A nanobody against a gammaproteobacterial antibiotic biosynthesis monooxygenase

The binder covers one helical face of the target, an antibiotic biosynthesis monooxygenase from Gammaproteobacteria, together with a neighbouring strand and the N-terminus. All structures and binding effects described here are computed predictions, and none has been measured.

Target sequence: MSQILKNLPVGSYAVIFPSISSGVDEEGHEKMLAELYGRVQEIEGFLGLESAPGSPFKLAVAYFDSLESINTWRQNSKHIAAKEKARSTWLEDWQIRICRIEDIYGK

Starting nanobody: EVQLVESGGGQVETGGSLRLSCQASGSISDFEFMAWFRQRPGKEREFVATIFNSRGSTTYGSSVKGRFTISRDNAKSTVYLQMNSLKPEDTAVYYCYAFGSGYSSWGQGTQVTVSS

Predicted starting complex, target first:
């Protein structure tokens, strides 16, 4: 069941990850995603993750309390993802945008 | 929140088999994926197996591929891990994990001990 994350504090960080799948080795890609998503839970300062799954376009946003916690995850995820070459196999295109949340409102 | 409860752990001899179950308090068909992780003594928690909801596709960690099978029963809201040809190095606490957007949960873990 999809939910909107609640109780994110103003001043936390969003790591926005749009990507377009290449269609190559989808099973390997799914393995790496499951490993990364499970392992990010162990990062001190991780606040949650929202995703819109899809093919070929996917959007994921991970939330962290600080740039330090993002950097810890960046180093951890490089180890798990087995380098940049793996991303070039699975993804036709992608970006990572690191944003600080200045305001939150809604239901 | 969805609660996950693992069961089926225990002691077994090398070469034996066990089936772990992970029962969710709600529908598992709504998660993007469910997975098993394990934590061996003195080691970090490591990936074991995953099943994705969209296609039912499954993948495995290299150390368990060919020996372990992940499966699900949506009517029972349960994910299984069939563990065959068990080795002493499979001794660990096994954790169930469920992920959906804005929503993830870990189980409390179930101990598996493989004696030589």
């Amino acid at each position: 069941m999809s939910q909107i994350l609640k109780n994110l504090p103003v001043g936390s960080y969003a790591v926005i990850f749009p990507s377009i799948s290449s269609g190559v080795d989808e099973e390997g890609h799914e393995k790496m995603l499951a490993e990364l998503y499970g392992r990010v839970q162990e990062i001190e300062g991780f606040l949650g993750l929202e995703s819109a799954p899809g093919s070929p376009f996917k959007l994921a946003v991970a939330y962290f309390d600080s740039l330090e916690s993002i950097n810890t995850w960046r180093q951890n995820s490089k180890h798990i993802a087995a380098k940049e070459k793996a991303r070039s196999t699975w993804l036709e295109d992608w970006q990572i945008r690191i944003c600080r949340i200045e305001d939150i409102y809604g239901k | 929140e969805v609660q996950l409860v693992e069961s089926g752990g225990g002691q077994v001899e090398t070469g034996g088999s066990l089936r772990l179950s992970c029962q969710a308090s709600g529908s598992i068909s709504d998660f993007e994926f469910m997975a098993w992780f394990r934590q061996r003594p003195g080691k970090e928690r490591e990936f074991v197996a995953t099943i994705f909801n969209s296609r039912g596709s499954t993948t495995y960690g290299s150390s368990v591929k060919g020996r372990f099978t992940i499966s699900r029963d949506n009517a029972k809201s349960t994910v299984y891990l069939q563990m065959n040809s068990l080795k002493p190095e499979d001794t660990a606490v096994y954790y169930c994990y469920a992920f959906g957007s804005g929503y993830s949960s870990w189980g409390q873990g179930t101990q598996v001990t493989v004696s030589s």

Residues are numbered sequentially along each chain, without an antibody numbering scheme. The binder's CDR2 and framework lie along the target's helical stretch from E26 to E42, while CDR1 and CDR3 also reach target M1 to Q3 and L49 to S51. Each round edits the parent, the best design so far, and is compared with it.

Round 1. S57K+S101L edits two binder serines: S57 in CDR2 hydrogen-bonds to target E30, and S101 in CDR3 lies against target E50 and S51, bonding to the backbones of Q3 and S51. Predicted affinity decreases sharply. The model cannot place the variant reliably. Either longer side chain could crowd a site that suits serine, but their effects cannot be separated.

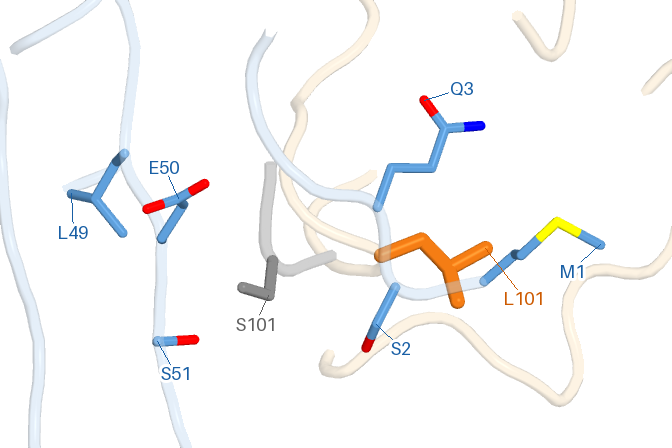
S101L laid onto the parent's pose near target Q3, E50 and S51, with the old side chain gray, the new one orange and target residues blue. Here and below, any dashes link polar atoms that lie close in one sampled model; only those that persist from model to model count as bonds in the text.

Round 2. F33N replaces a CDR1 ring that rests on target A34 and Y37. The edit is predicted to be highly damaging, and no dependable binding arrangement emerges. A small polar amide is probably a poor substitute for phenylalanine on this nonpolar part of the helix.

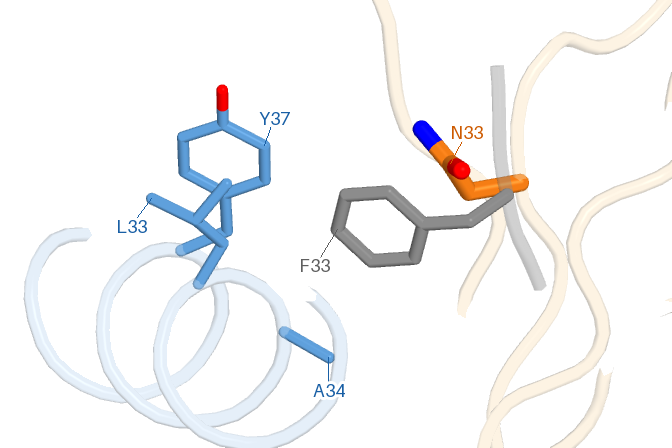
F33N beside target L33, A34 and Y37.

Round 3. R55M changes a CDR2 arginine that only grazes target E26. By the model, the variant is much less likely to bind, and its placement is uncertain. Losing a positive charge near an acidic patch may matter, but so faint a contact does not explain so large an effect.

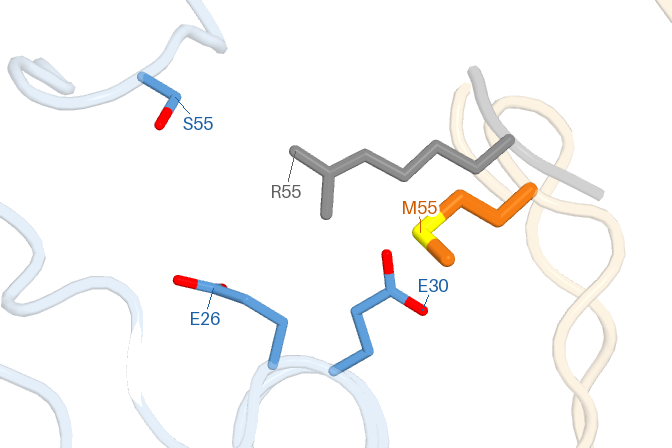
R55M near target E26, E30 and S55.

Round 4. F52H alters the CDR2 ring lying against target E30. Predicted affinity decreases. Histidine still touches E30, so the cost may come from its smaller, more polar ring covering the helix less well.

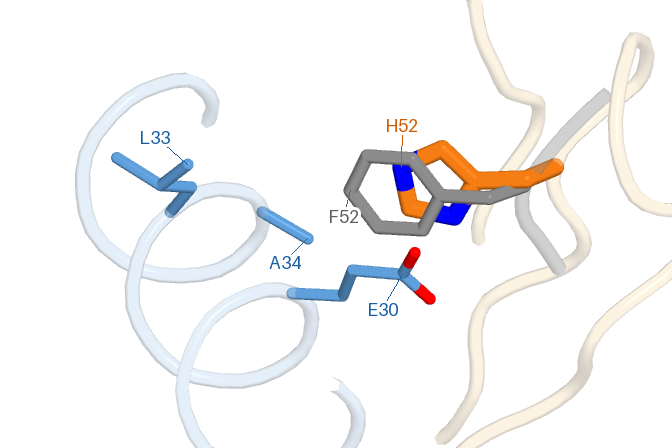
F52H with target E30, L33 and A34.

Round 5. R55H+T59N edits CDR2 at R55, on the fringe of target E26, and T59, which leans on target E27 and K31. The pair is predicted to be tolerated, with essentially no change, and the parent stays. H55 has no persistent target contact, while N59 keeps the threonine's partners. Arginine is thus dispensable in this combination, which argues against charge alone explaining round 3.

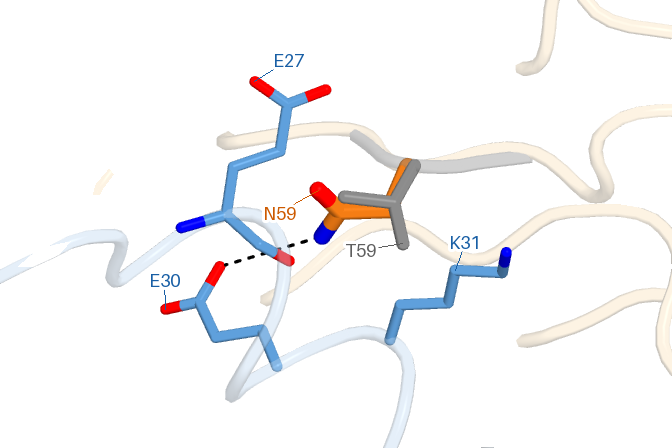
T59N next to target E27, E30 and K31.

Round 6. G102R adds a side chain to a CDR3 glycine whose backbone hydrogen-bonds to that of target L49. Predicted affinity falls steeply, and the model settles on no convincing complex. Such close backbone pairing may leave no room for arginine.

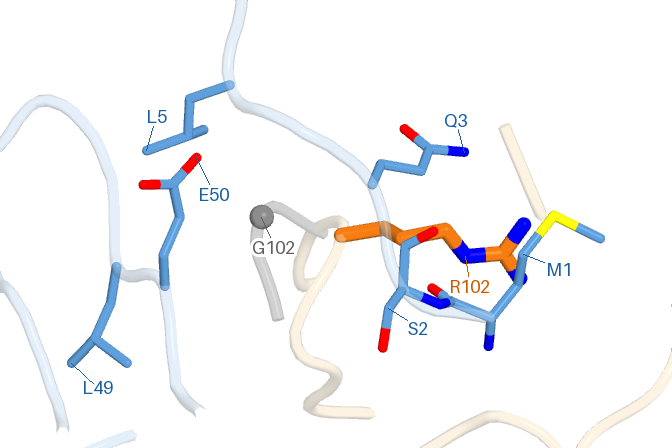
G102R laid onto the parent's pose near target Q3, L5, L49 and E50.

Round 7. G102L puts a nonpolar residue at the same glycine, the backbone partner of target L49. This is predicted to be severely damaging, again without a trustworthy placement. Since charged and nonpolar replacements fare alike, bulk or the loss of glycine's backbone freedom is the likelier cause.

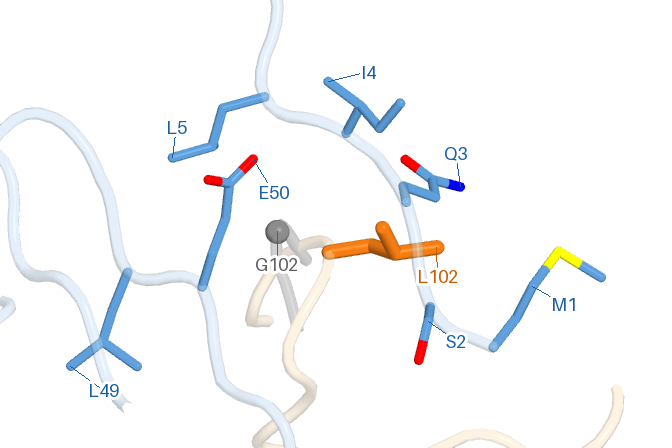
G102L laid onto the parent's pose near target Q3, I4, L5 and L49.

Round 8. F52W+Y97F edits two aromatics: F52 touches target E30, while Y97 in CDR3 lies over target Y37, G38 and Q41, hydrogen-bonding to Q41 and the Y37 backbone. Predicted affinity increases, and the variant becomes the parent. W52 keeps E30, bonds to its backbone and extends to target L33. F97 retains the ring contacts without the hydroxyl's bonds. The broader indole and its NH donor plausibly help, although neither edit is tested alone.

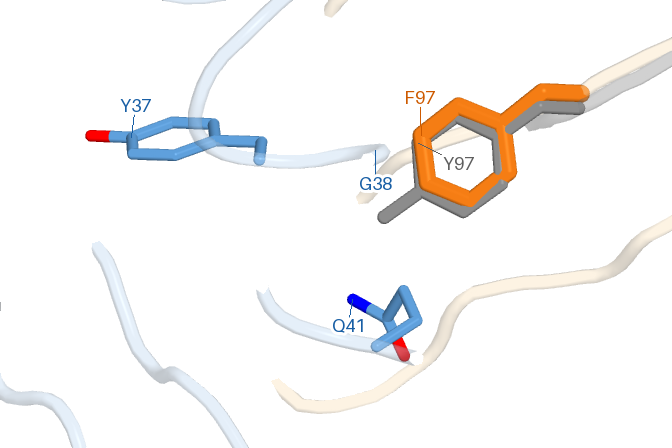
Y97F against target Y37, G38 and Q41.

Round 9. R55G removes a side chain that, in the current parent, forms a salt bridge with target E30. The model rates this variant far less likely to bind. G55 makes no lasting contact, and binder W52 loses its bond to the E30 backbone. Given that histidine was tolerated in an earlier setting, disturbance of the CDR2 loop may matter alongside the lost charge.

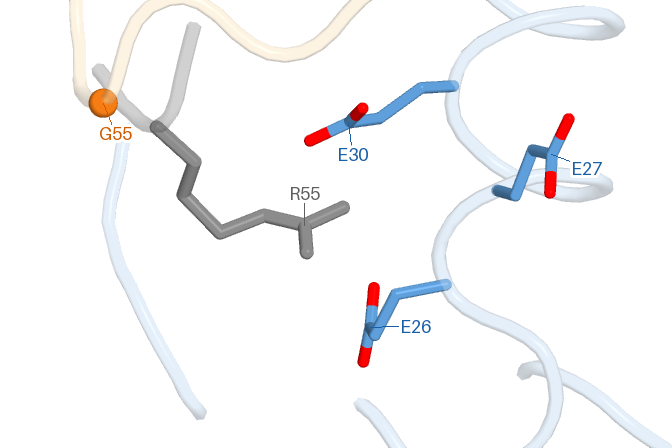
R55G near target E26, E27 and E30.

Round 10. T59S takes a methyl group from the CDR2 residue resting on target E27 and K31. The edit is predicted to be advantageous and is carried forward. S59 still touches K31 but no longer presses against E27. Later models of the parent show it bonding to the E27 backbone, so the smaller residue may position its hydroxyl better.

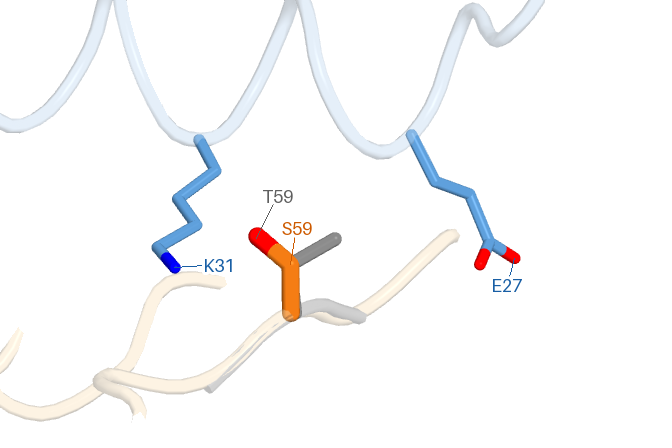
T59S beside target E27 and K31.

Round 11. G100A adds a methyl group to a CDR3 glycine that only brushes target M1 and L49. By the model, the variant is more likely to bind, and it becomes the parent. A100 now sits against M1, although binder S101 loses contact with target S2. The methyl probably fills a small gap beside the methionine and may also stiffen the loop.

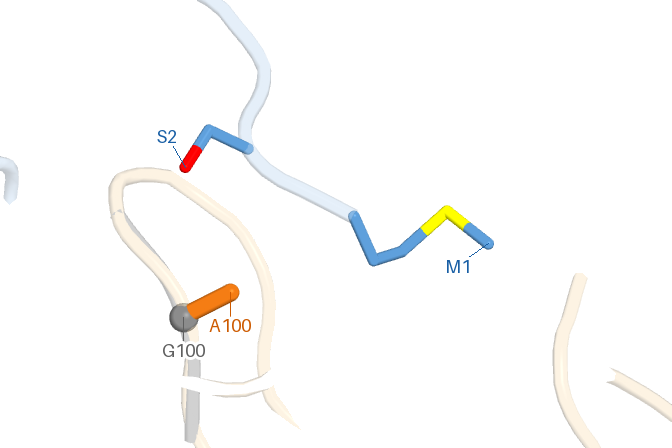
G100A with target M1 and S2.

Round 12. G102Y places an aromatic ring on the glycine paired with the target L49 backbone. A large decrease in predicted affinity follows. Y102 touches target Q3, but the L49 bond disappears, and binder D30, F31 and A100 no longer nestle against M1. Binder S101 gains a backbone bond with target S51, suggesting that the loop shifts to accommodate the ring at the expense of its hold on the N-terminus.

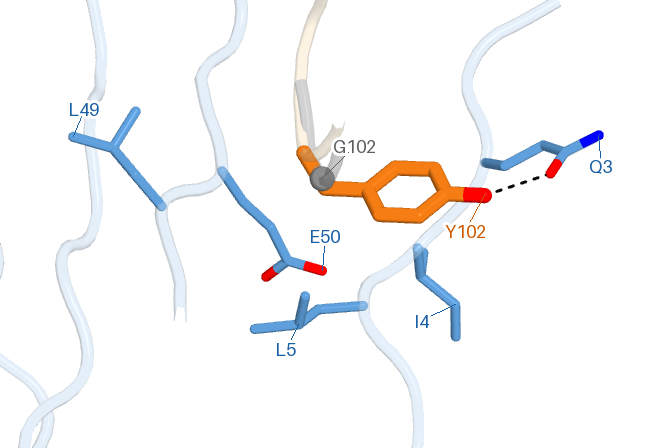
G102Y among target Q3, I4, L5, L49 and E50.

Round 13. S101D introduces a negative charge at the serine that touches target E50 and S51 and bonds to the Q3 and S51 backbones. The edit is predicted to be strongly damaging. D101 keeps those bonds but trades E50 for target S2, and binder E32 loses its hydrogen bond to S51. Repulsion from E50 and crowding of E32 are both plausible.

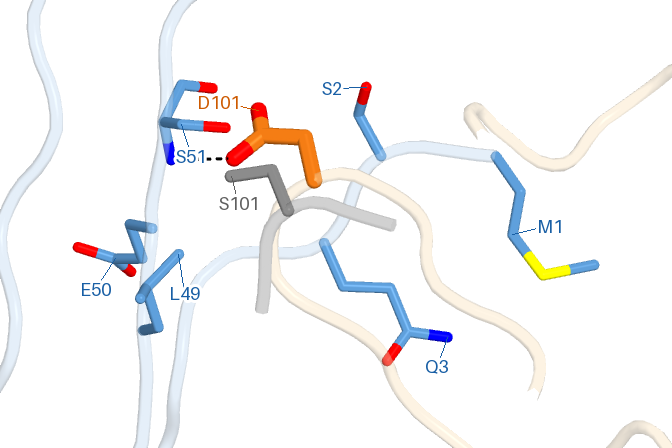
S101D near target S2, Q3, E50 and S51.

Round 14. S101W puts a large ring in place of that serine, between target Q3, E50 and S51. Predicted affinity decreases greatly. W101 keeps the Q3 bond and reaches target Y37 and L49, but the bond to the S51 backbone goes, as do binder E32's links to target S51 and K58. With both aspartate and tryptophan disturbing E32, the site appears to need a small, neutral residue.

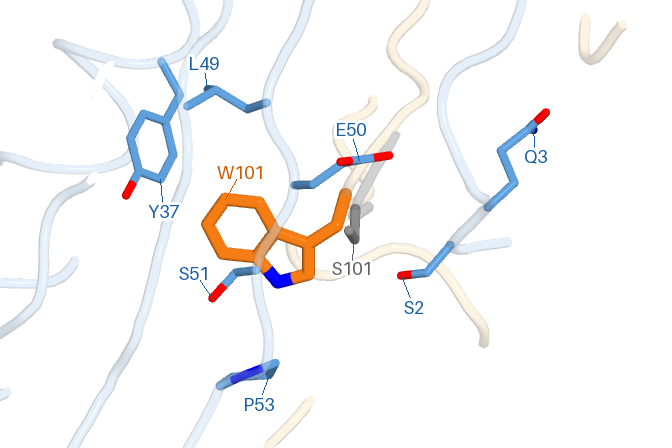
S101W with target Q3, Y37, L49, E50 and S51.

Round 15. S59R lengthens the CDR2 residue that bonds to the target E27 backbone and touches K31. Binding becomes much less likely, by the model. R59 preserves these contacts and adds a salt bridge with E27, while binder E32 loses its salt bridge with target K58. The local contacts do not explain the decline, though a long cation beside K31 may fit poorly where compact, neutral residues are accepted.

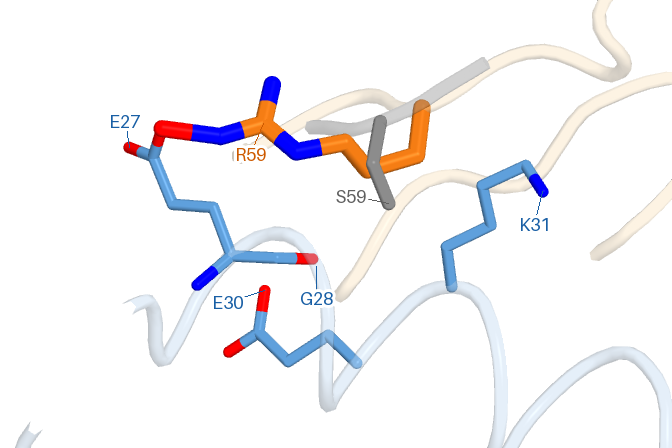
S59R near target E27, E30 and K31.

Round 16. F99Y+G102I edits CDR3 at F99, which lies on target Y37 and L49, and G102, which pairs with the L49 backbone. The combination is predicted to be very damaging. Y99 keeps its neighbours and bonds to target S51, as does binder S101 through new backbone contacts. I102 meets target S2 and Q3 instead of L49, binder F31 and A100 leave M1, and E32 loses its S51 bond. The resemblance to round 12 points to G102I, but the share of F99Y is unknown.

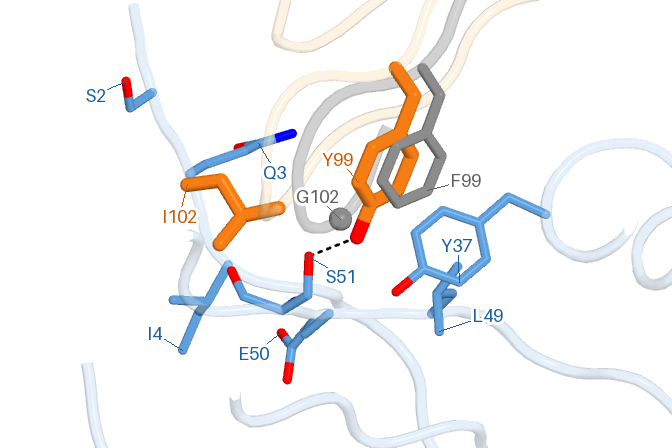
F99Y+G102I with target S2, Q3, Y37, L49 and S51.

The best design is the round 11 variant, carrying F52W+T59S+Y97F+G100A. Its predicted affinity is far above that of the start, and its interface is modelled with confidence.

Final nanobody: EVQLVESGGGQVETGGSLRLSCQASGSISDFEFMAWFRQRPGKEREFVATIWNSRGSTSYGSSVKGRFTISRDNAKSTVYLQMNSLKPEDTAVYYCFAFASGYSSWGQGTQVTVSS

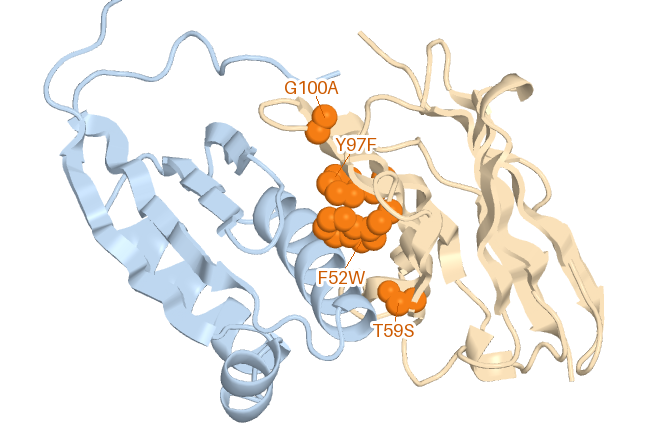
The final complex, with the target pale blue, the binder pale orange and side chains that differ from the start as orange spheres.

Against this target, the predictions favor aromatic cover of the helix: binder F33 over target A34 and Y37, W52 at E30 and L33, and F97 at Y37, G38 and Q41, the last two supported only as a pair. Framework F37, F47 and W106 extend that cover, with salt bridges from binder E44 and R45 to target R39 and E42, though none of these was varied. Near target E27 to K31, the model prefers serine at binder position 59, and R55 is best retained.

At the target's N-terminus and strand, the predictions favor small binder residues: A100 against M1, S101 bonded to Q3 and S51, and G102 paired with L49. They disfavor smaller polar replacements at 33 and 52, arginine at 59, bulk or negative charge at 101, and every replacement tried at 102. Added contacts bring no predicted benefit here when they come with the loss of the L49 backbone bond or of binder E32's links to target S51 and K58.